The binder covered a surface formed by two loops and the neighboring strands of a cytoplasmic protein from Rathayibacter. One loop presented proline and phenylalanine, the other a mostly polar stretch around a leucine, and several lysines bordered the site. The binder, a 63-residue minibinder, lay against it through helices 1 and 3. All structures and binding outcomes here were computed, not measured.

Target sequence: MDPDALEQLLTDLPGAEPGFPFGPGTRVWKVGGKVFALESELRGRACISVKALPENVVHLVAGVDGVDPGYHLNKTHWVTVDLARVDPGLAGELVQESHAIIVAKLPRRLRLSLDGTSSGSLSEDD

Starting binder sequence: GEEKYEEYDELFDELVELFEKAGTSEFNLEKVEKIYKRYKKVVPKEEAIYVDSRVEELKKKYQ

Each variant was built on and compared with the reference, the best design up to that point, initially the starting binder.

## Variant 1: E6Q/F19K

In binder helix 1, Glu6 had no steady target contact, while Phe19 rested on target Pro21 and Phe22. Incorporating E6Q/F19K was predicted to reduce affinity sharply. The variant could not be placed reliably on the target. A charge facing nonpolar rings was a plausible cause, although F19K was not tested alone.

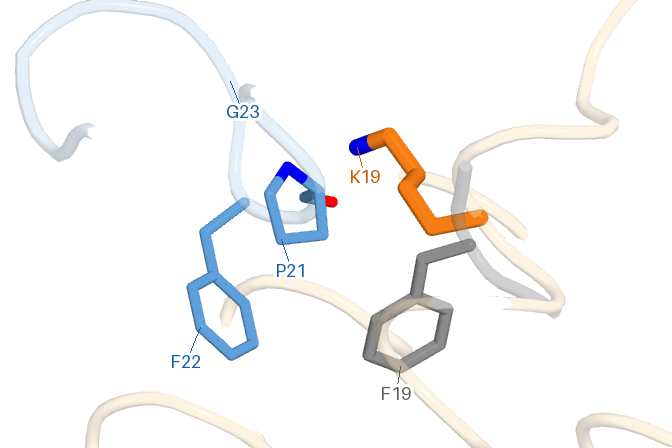
F19K overlaid on the earlier design's pose near target Pro21 and Phe22, with the old side chain gray, the new one orange and target residues blue. Dashes in these pictures mark polar contacts in a single prediction; a bond that most other predictions lack is treated as absent in the text.

## Variant 2: Y5N/V16W

Binder Tyr5 lay against target Thr76 and His77, and binder Val16 against target Pro21, Phe22 and Val35. The Y5N/V16W variant was predicted to bind worse. Asn5 hydrogen-bonded to Thr76, and Trp16 kept valine's partners. Some contacts formed elsewhere, but binder Phe12, Asp13 and Phe19 each lost an interaction, suggesting that the bulky indole displaced its neighbors.

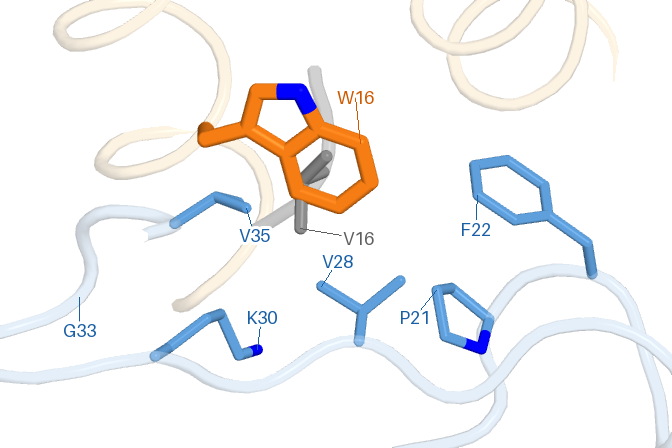
V16W beside target Pro21, Phe22 and Val35.

## Variant 3: E6Y/Y50F

Binder Glu6 had no regular partner, whereas Tyr50 in helix 3 touched target Phe22, Leu38, His72 and Leu73. Relative to the reference, E6Y/Y50F gave an equivalent predicted binder and was not retained. Tyr6 remained unengaged, and Phe50 kept all of tyrosine's partners except Leu38, so the hydroxyl appeared dispensable.

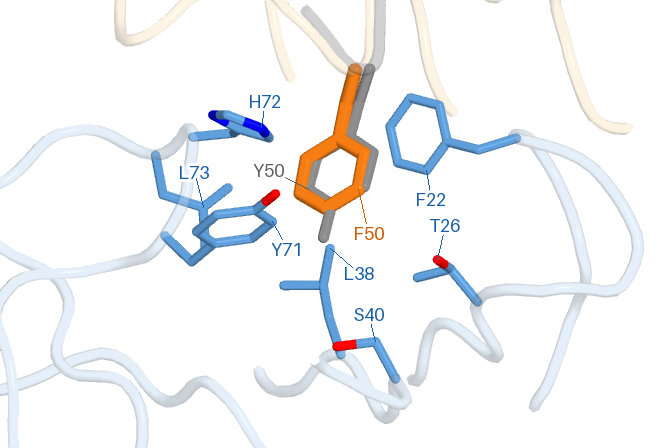
Y50F among target Phe22, Leu38, His72 and Leu73.

## Variant 4: F12Y/D13E

Binder Phe12 nestled among target Phe22, Val35 and Leu73, while adjacent Asp13 touched target Lys34 and hydrogen-bonded to the Val35 backbone. The F12Y/D13E variant was predicted to associate less readily than the reference. Glu13 preserved aspartate's interactions, but Tyr12 retained only Phe22, and binder Tyr50 lost Leu73. A hydroxyl may have been poorly accommodated in this nonpolar patch, though Glu13 could also have contributed.

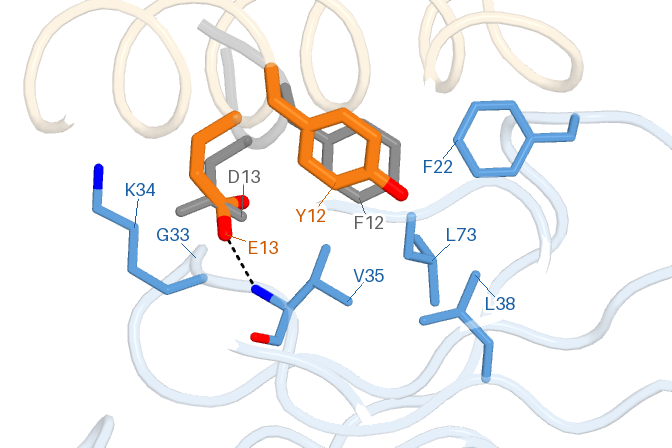
F12Y/D13E with target Phe22, Lys34, Val35 and Leu73.

## Variant 5: D13E/F19R

Binder Asp13 engaged the target strand at Lys34 and Val35, and binder Phe19 covered target Pro21 and Phe22. With D13E/F19R, predicted affinity fell steeply. Both new residues kept those partners, and Arg19 added a hydrogen bond to the Pro21 backbone, but binder Glu47 lost contact with target Leu73 and Lys75. Together with variant 1, this suggested that position 19 tolerated positive charge poorly.

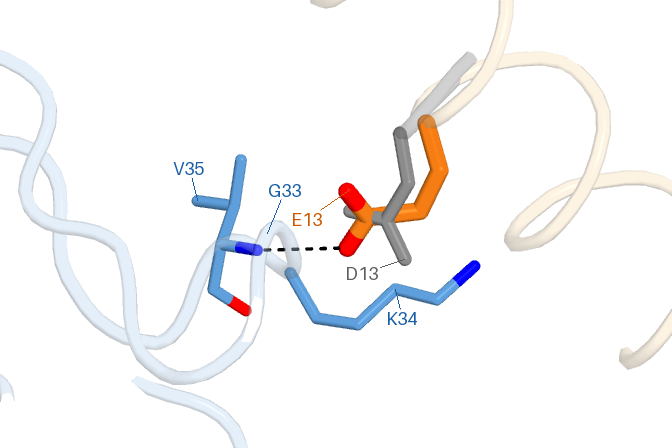
D13E beside target Gly33, Lys34 and Val35.

## Variant 6: Y5D/Y50R

Binder Tyr5 leaned on target Thr76 and His77, and binder Tyr50 on target Phe22, Leu38, His72 and Leu73. Incorporating Y5D/Y50R was predicted to boost affinity, and this variant became the reference. Asp5 touched His77, while Arg50 stayed against Phe22 and His72 and hydrogen-bonded to the backbone of target Tyr71 and His72. Arginine probably suited this spot by combining a long stem for packing with donors for loop carbonyls, although the gain could have come from either substitution.

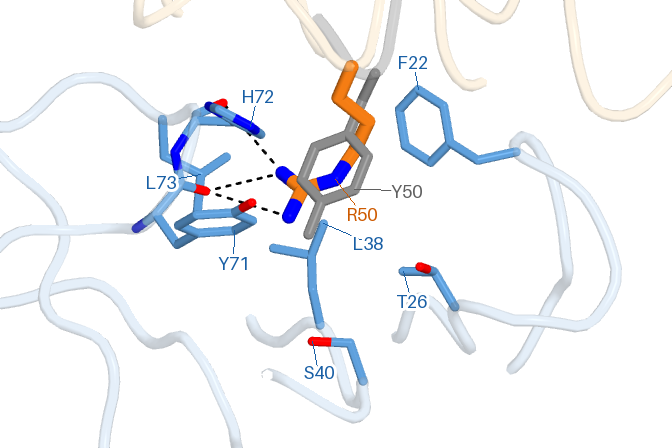
Y50R with target Phe22, Tyr71 and His72.

## Variant 7: V16F/R54L

Binder Val16 contacted target Pro21, Phe22 and Val35, while Arg54 in helix 3 touched Phe22 and hydrogen-bonded to the Pro21 backbone. The V16F/R54L variant was predicted to bind far worse. Phe16 left Phe22 and reached target Val28, Lys30 and Leu38, and Leu54 could not supply arginine's hydrogen bond. Binder Phe12 lost Phe22, as in variant 2, so crowding at position 16 may have compounded the missing bond.

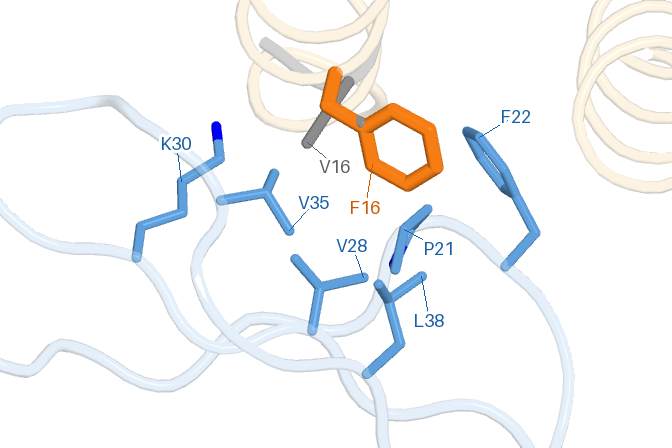
V16F among target Pro21, Val28, Val35 and Leu38.

## Variant 8: E47N/I49V

In binder helix 3, Glu47 lay along target Leu73, Asn74 and Lys75, and Ile49 met target His72. Relative to the reference, E47N/I49V made a comparable binder in the predictions and was not carried forward. Asn47 hydrogen-bonded to Lys75 and the Leu73 backbone, and Val49 still reached His72. Shorter side chains apparently sufficed along this loop.

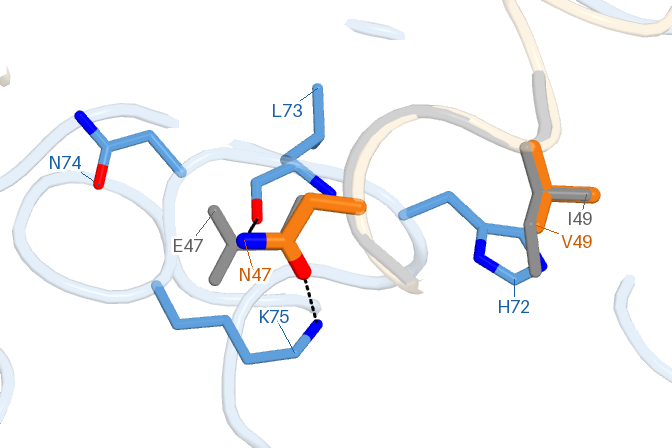
E47N/I49V along target His72, Leu73, Asn74 and Lys75.

## Variant 9: D13Q/E46V

Binder Asp13 bonded to the target Val35 backbone, while Glu46 in helix 3 hydrogen-bonded to target His72 and formed a salt bridge with target Lys75. The D13Q/E46V variant was expected to associate less readily than the reference. Gln13 kept the backbone bond, but Val46 only grazed His72. Removing carboxylates near target lysines may have been costly at either position.

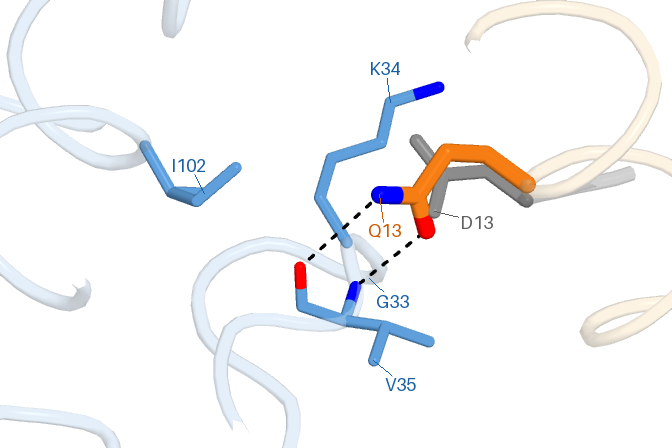
D13Q near target Gly33, Lys34 and Val35.

## Variant 10: D9L/D13M

In binder helix 1, Asp9 formed a salt bridge with target Lys51 and hydrogen bonds with target Asn74 and His77, while Asp13 bonded to the target Val35 backbone. With D9L/D13M, computed affinity dropped greatly. Leu9 found no steady partner, and Met13 touched target Lys34 and Val35 without the hydrogen bond. Nonpolar side chains presumably could not replace these polar interactions.

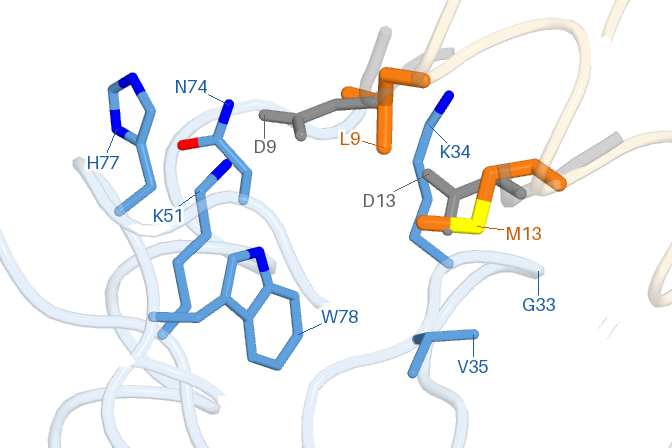
D9L/D13M with target Lys34, Val35, Lys51, Asn74 and His77.

## Variant 11: D9E/F19W

Binder Asp9 linked target Lys51, Asn74 and His77, and binder Phe19 sat on target Pro21 and Phe22. Incorporating D9E/F19W was predicted to reduce affinity severely. Glu9 kept the salt bridge but exchanged His77 for target Trp78, Trp19 kept phenylalanine's partners, and binder Val16 lost Phe22. These modest changes did not readily explain so large a decline, though either larger residue may have fitted poorly.

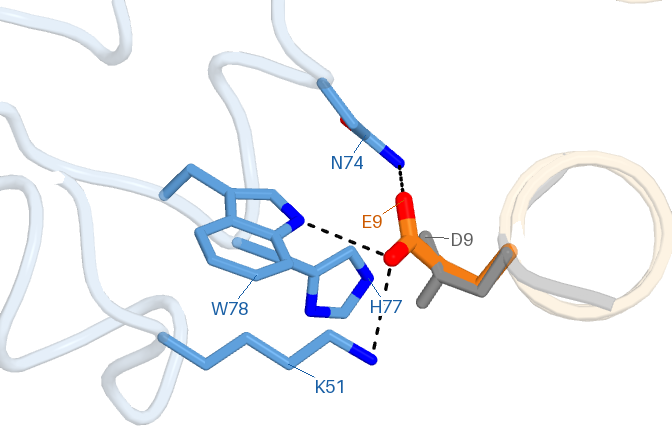
D9E among target Lys51, Asn74, His77 and Trp78.

## Variant 12: D5S/E47I

Binder Asp5 touched target His77, and binder Glu47 spanned target Leu73 to Lys75. The D5S/E47I variant was predicted to bind about as well as the reference, which was kept. Ser5 contacted target Thr76 and His77 and bonded through its backbone to target Asn74, while Ile47 retained Leu73 and Asn74. Neither negative charge seemed essential, although new contacts from binder Asp9 may have compensated.

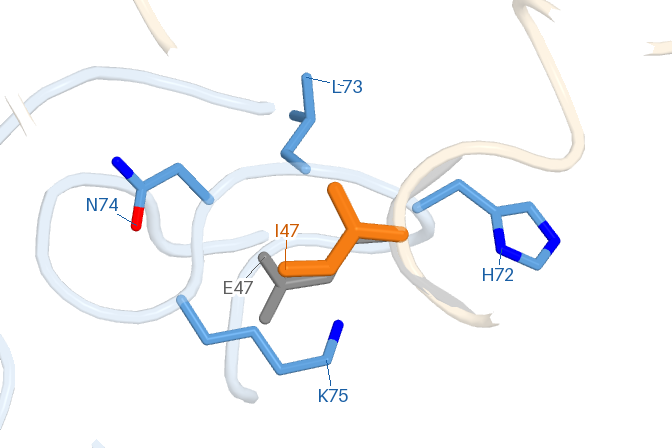
E47I beside target Leu73, Asn74 and Lys75.

## Variant 13: D9Y/I49S

Binder Asp9 paired with target Lys51 amid its hydrogen bonds, and binder Ile49 rested on target His72. Relative to the reference, D9Y/I49S made a much poorer predicted binder. Tyr9 lay against aspartate's former partners and hydrogen-bonded to target Trp78, while Ser49 hydrogen-bonded to His72. The salt bridge was gone and binder Phe12 lost target Leu73, suggesting that the ring was a poor replacement for a compact carboxylate.

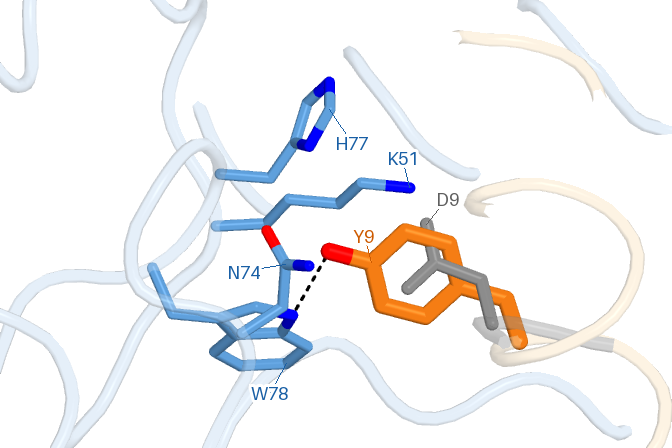
D9Y with target Lys51, Asn74, His77 and Trp78.

## Variant 14: D13Q/E46W

Binder Asp13 met target Lys34 and Val35, and binder Glu46 engaged target His72 and Lys75. The D13Q/E46W variant was modelled as associating less readily than the reference. Gln13 again kept its partners, whereas Trp46 retained only its backbone's hydrogen bond to His72. As in variant 9, both carboxylates were removed and binder Asp9 lost its bond to target His77, so the cause could not be assigned to one position.

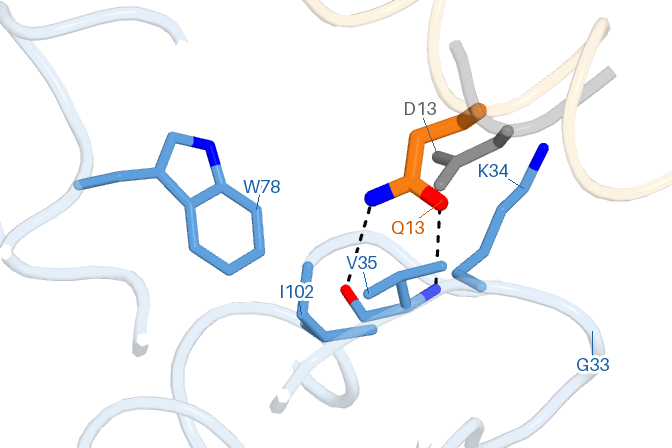
D13Q near target Lys34, Val35 and Trp78.

## Variant 15: E20L/E47D

Glu20 in binder helix 1 touched target Pro21 and formed a salt bridge with target Lys30, while binder Glu47 lay along target Leu73 to Lys75. With E20L/E47D, predicted affinity rose, and this variant became the reference. Leu20 settled against target Gly19, Pro21 and Lys30, Asp47 formed a salt bridge with Lys75, and binder Tyr8 gained a bond to the Leu73 backbone. Added nonpolar contact, the new polar interactions, or both probably outweighed the loss of Glu20's salt bridge.

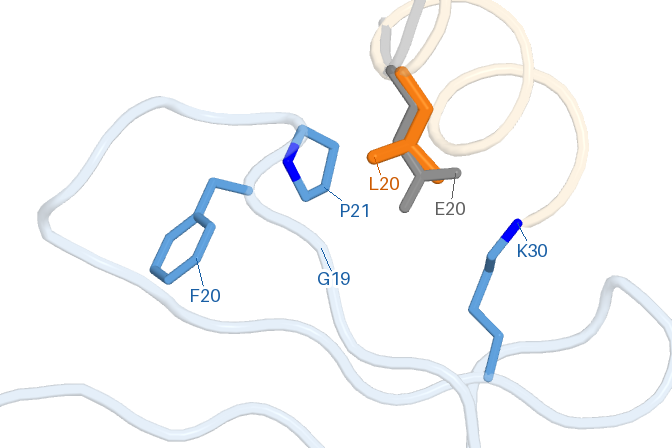
E20L beside target Gly19, Pro21 and Lys30.

## Variant 16: D13H/R50Y

Binder Asp13 bonded to the target Val35 backbone, while binder Arg50 touched target Phe22 and His72 and bonded to the target Tyr71 backbone. The D13H/R50Y variant was predicted to bind much worse. His13 kept its backbone bond, and Tyr50 recovered its original packing without the bond to Tyr71. Binder Tyr8 and Asp9 also lost hydrogen bonds. This was consistent with a preference for arginine at position 50, though losing Asp13 may also have mattered.

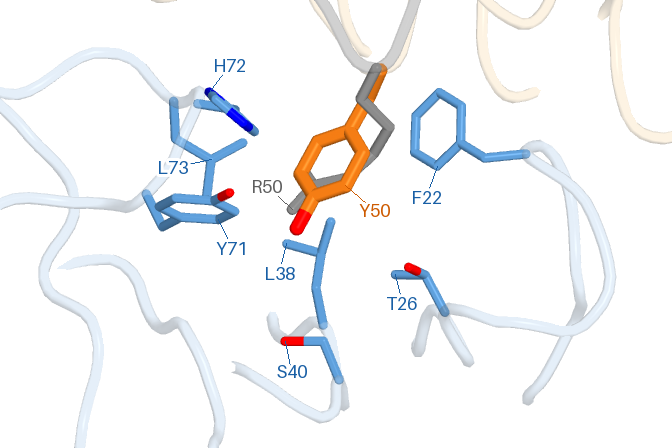
R50Y among target Phe22, Leu38, Tyr71, His72 and Leu73.

## Variant 17: D9P/I49M

Binder Asp9 engaged target Lys51, Asn74 and His77, and binder Ile49 contacted target His72. Relative to the reference, D9P/I49M gave a poorer predicted binder. Met49 stayed on His72, but Pro9 made no lasting target contact. Loss of the aspartate's network was the likely cause, although the contacts did not explain why the decline was milder than in the other position 9 variants.

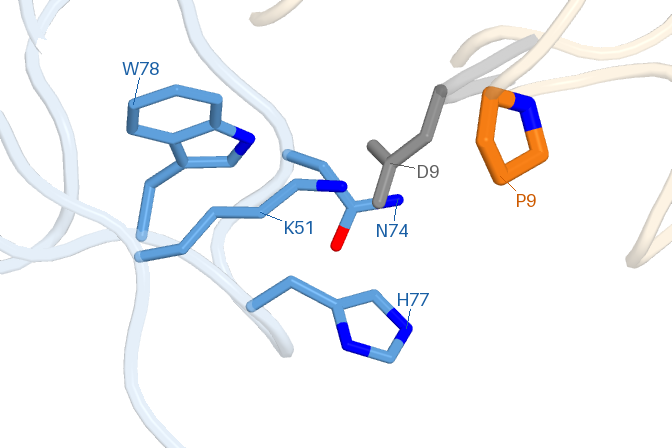
D9P near target Lys51, Asn74 and His77.

## Final design and interface preferences

The best design was variant 15, which carried Y5D/E20L/E47D/Y50R. It was predicted to bind far better than the starting binder, with a confidently modelled interface in which binder Glu17 supplied a salt bridge to target Lys30.

Final binder sequence: GEEKDEEYDELFDELVELFLKAGTSEFNLEKVEKIYKRYKKVVPKEDAIRVDSRVEELKKKYQ

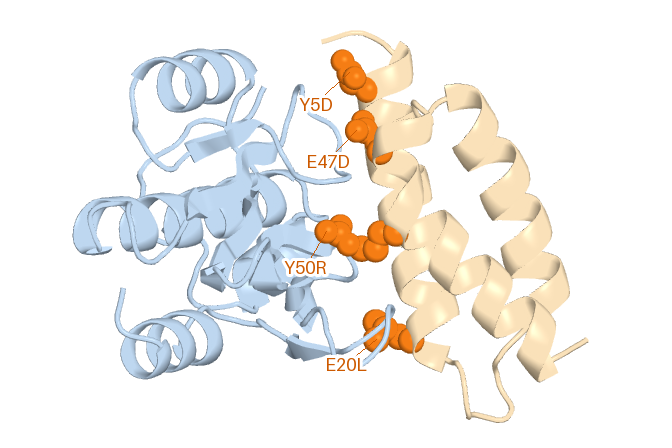
The final complex, with the target pale blue, the binder pale orange and the Y5D/E20L/E47D/Y50R side chains as orange spheres.

Because substitutions came in pairs, preferences at single positions remained inferences. On binder helix 1, the predictions favored a closely sized nonpolar face of Phe12, Val16 and Phe19 over target Pro21, Phe22, Val35 and Leu73, extended by Leu20. Beside it they favored short carboxylates, with binder Asp9 at target Lys51, Asn74 and His77, and binder Asp13 at target Lys34 and Val35. On helix 3 they favored Arg50 and Arg54, which could both pack against target Phe22 and hydrogen-bond to loop backbone, along with retention of Glu46.

Binder positions 5, 47 and 49 were more permissive, with aspartate at 5 and 47 and isoleucine at 49 in the best design. The predictions argued against variants that replaced Asp9 or Asp13, even with glutamate, added a hydroxyl at position 12, placed an aromatic ring at 16, or put a positive charge or a larger ring at 19.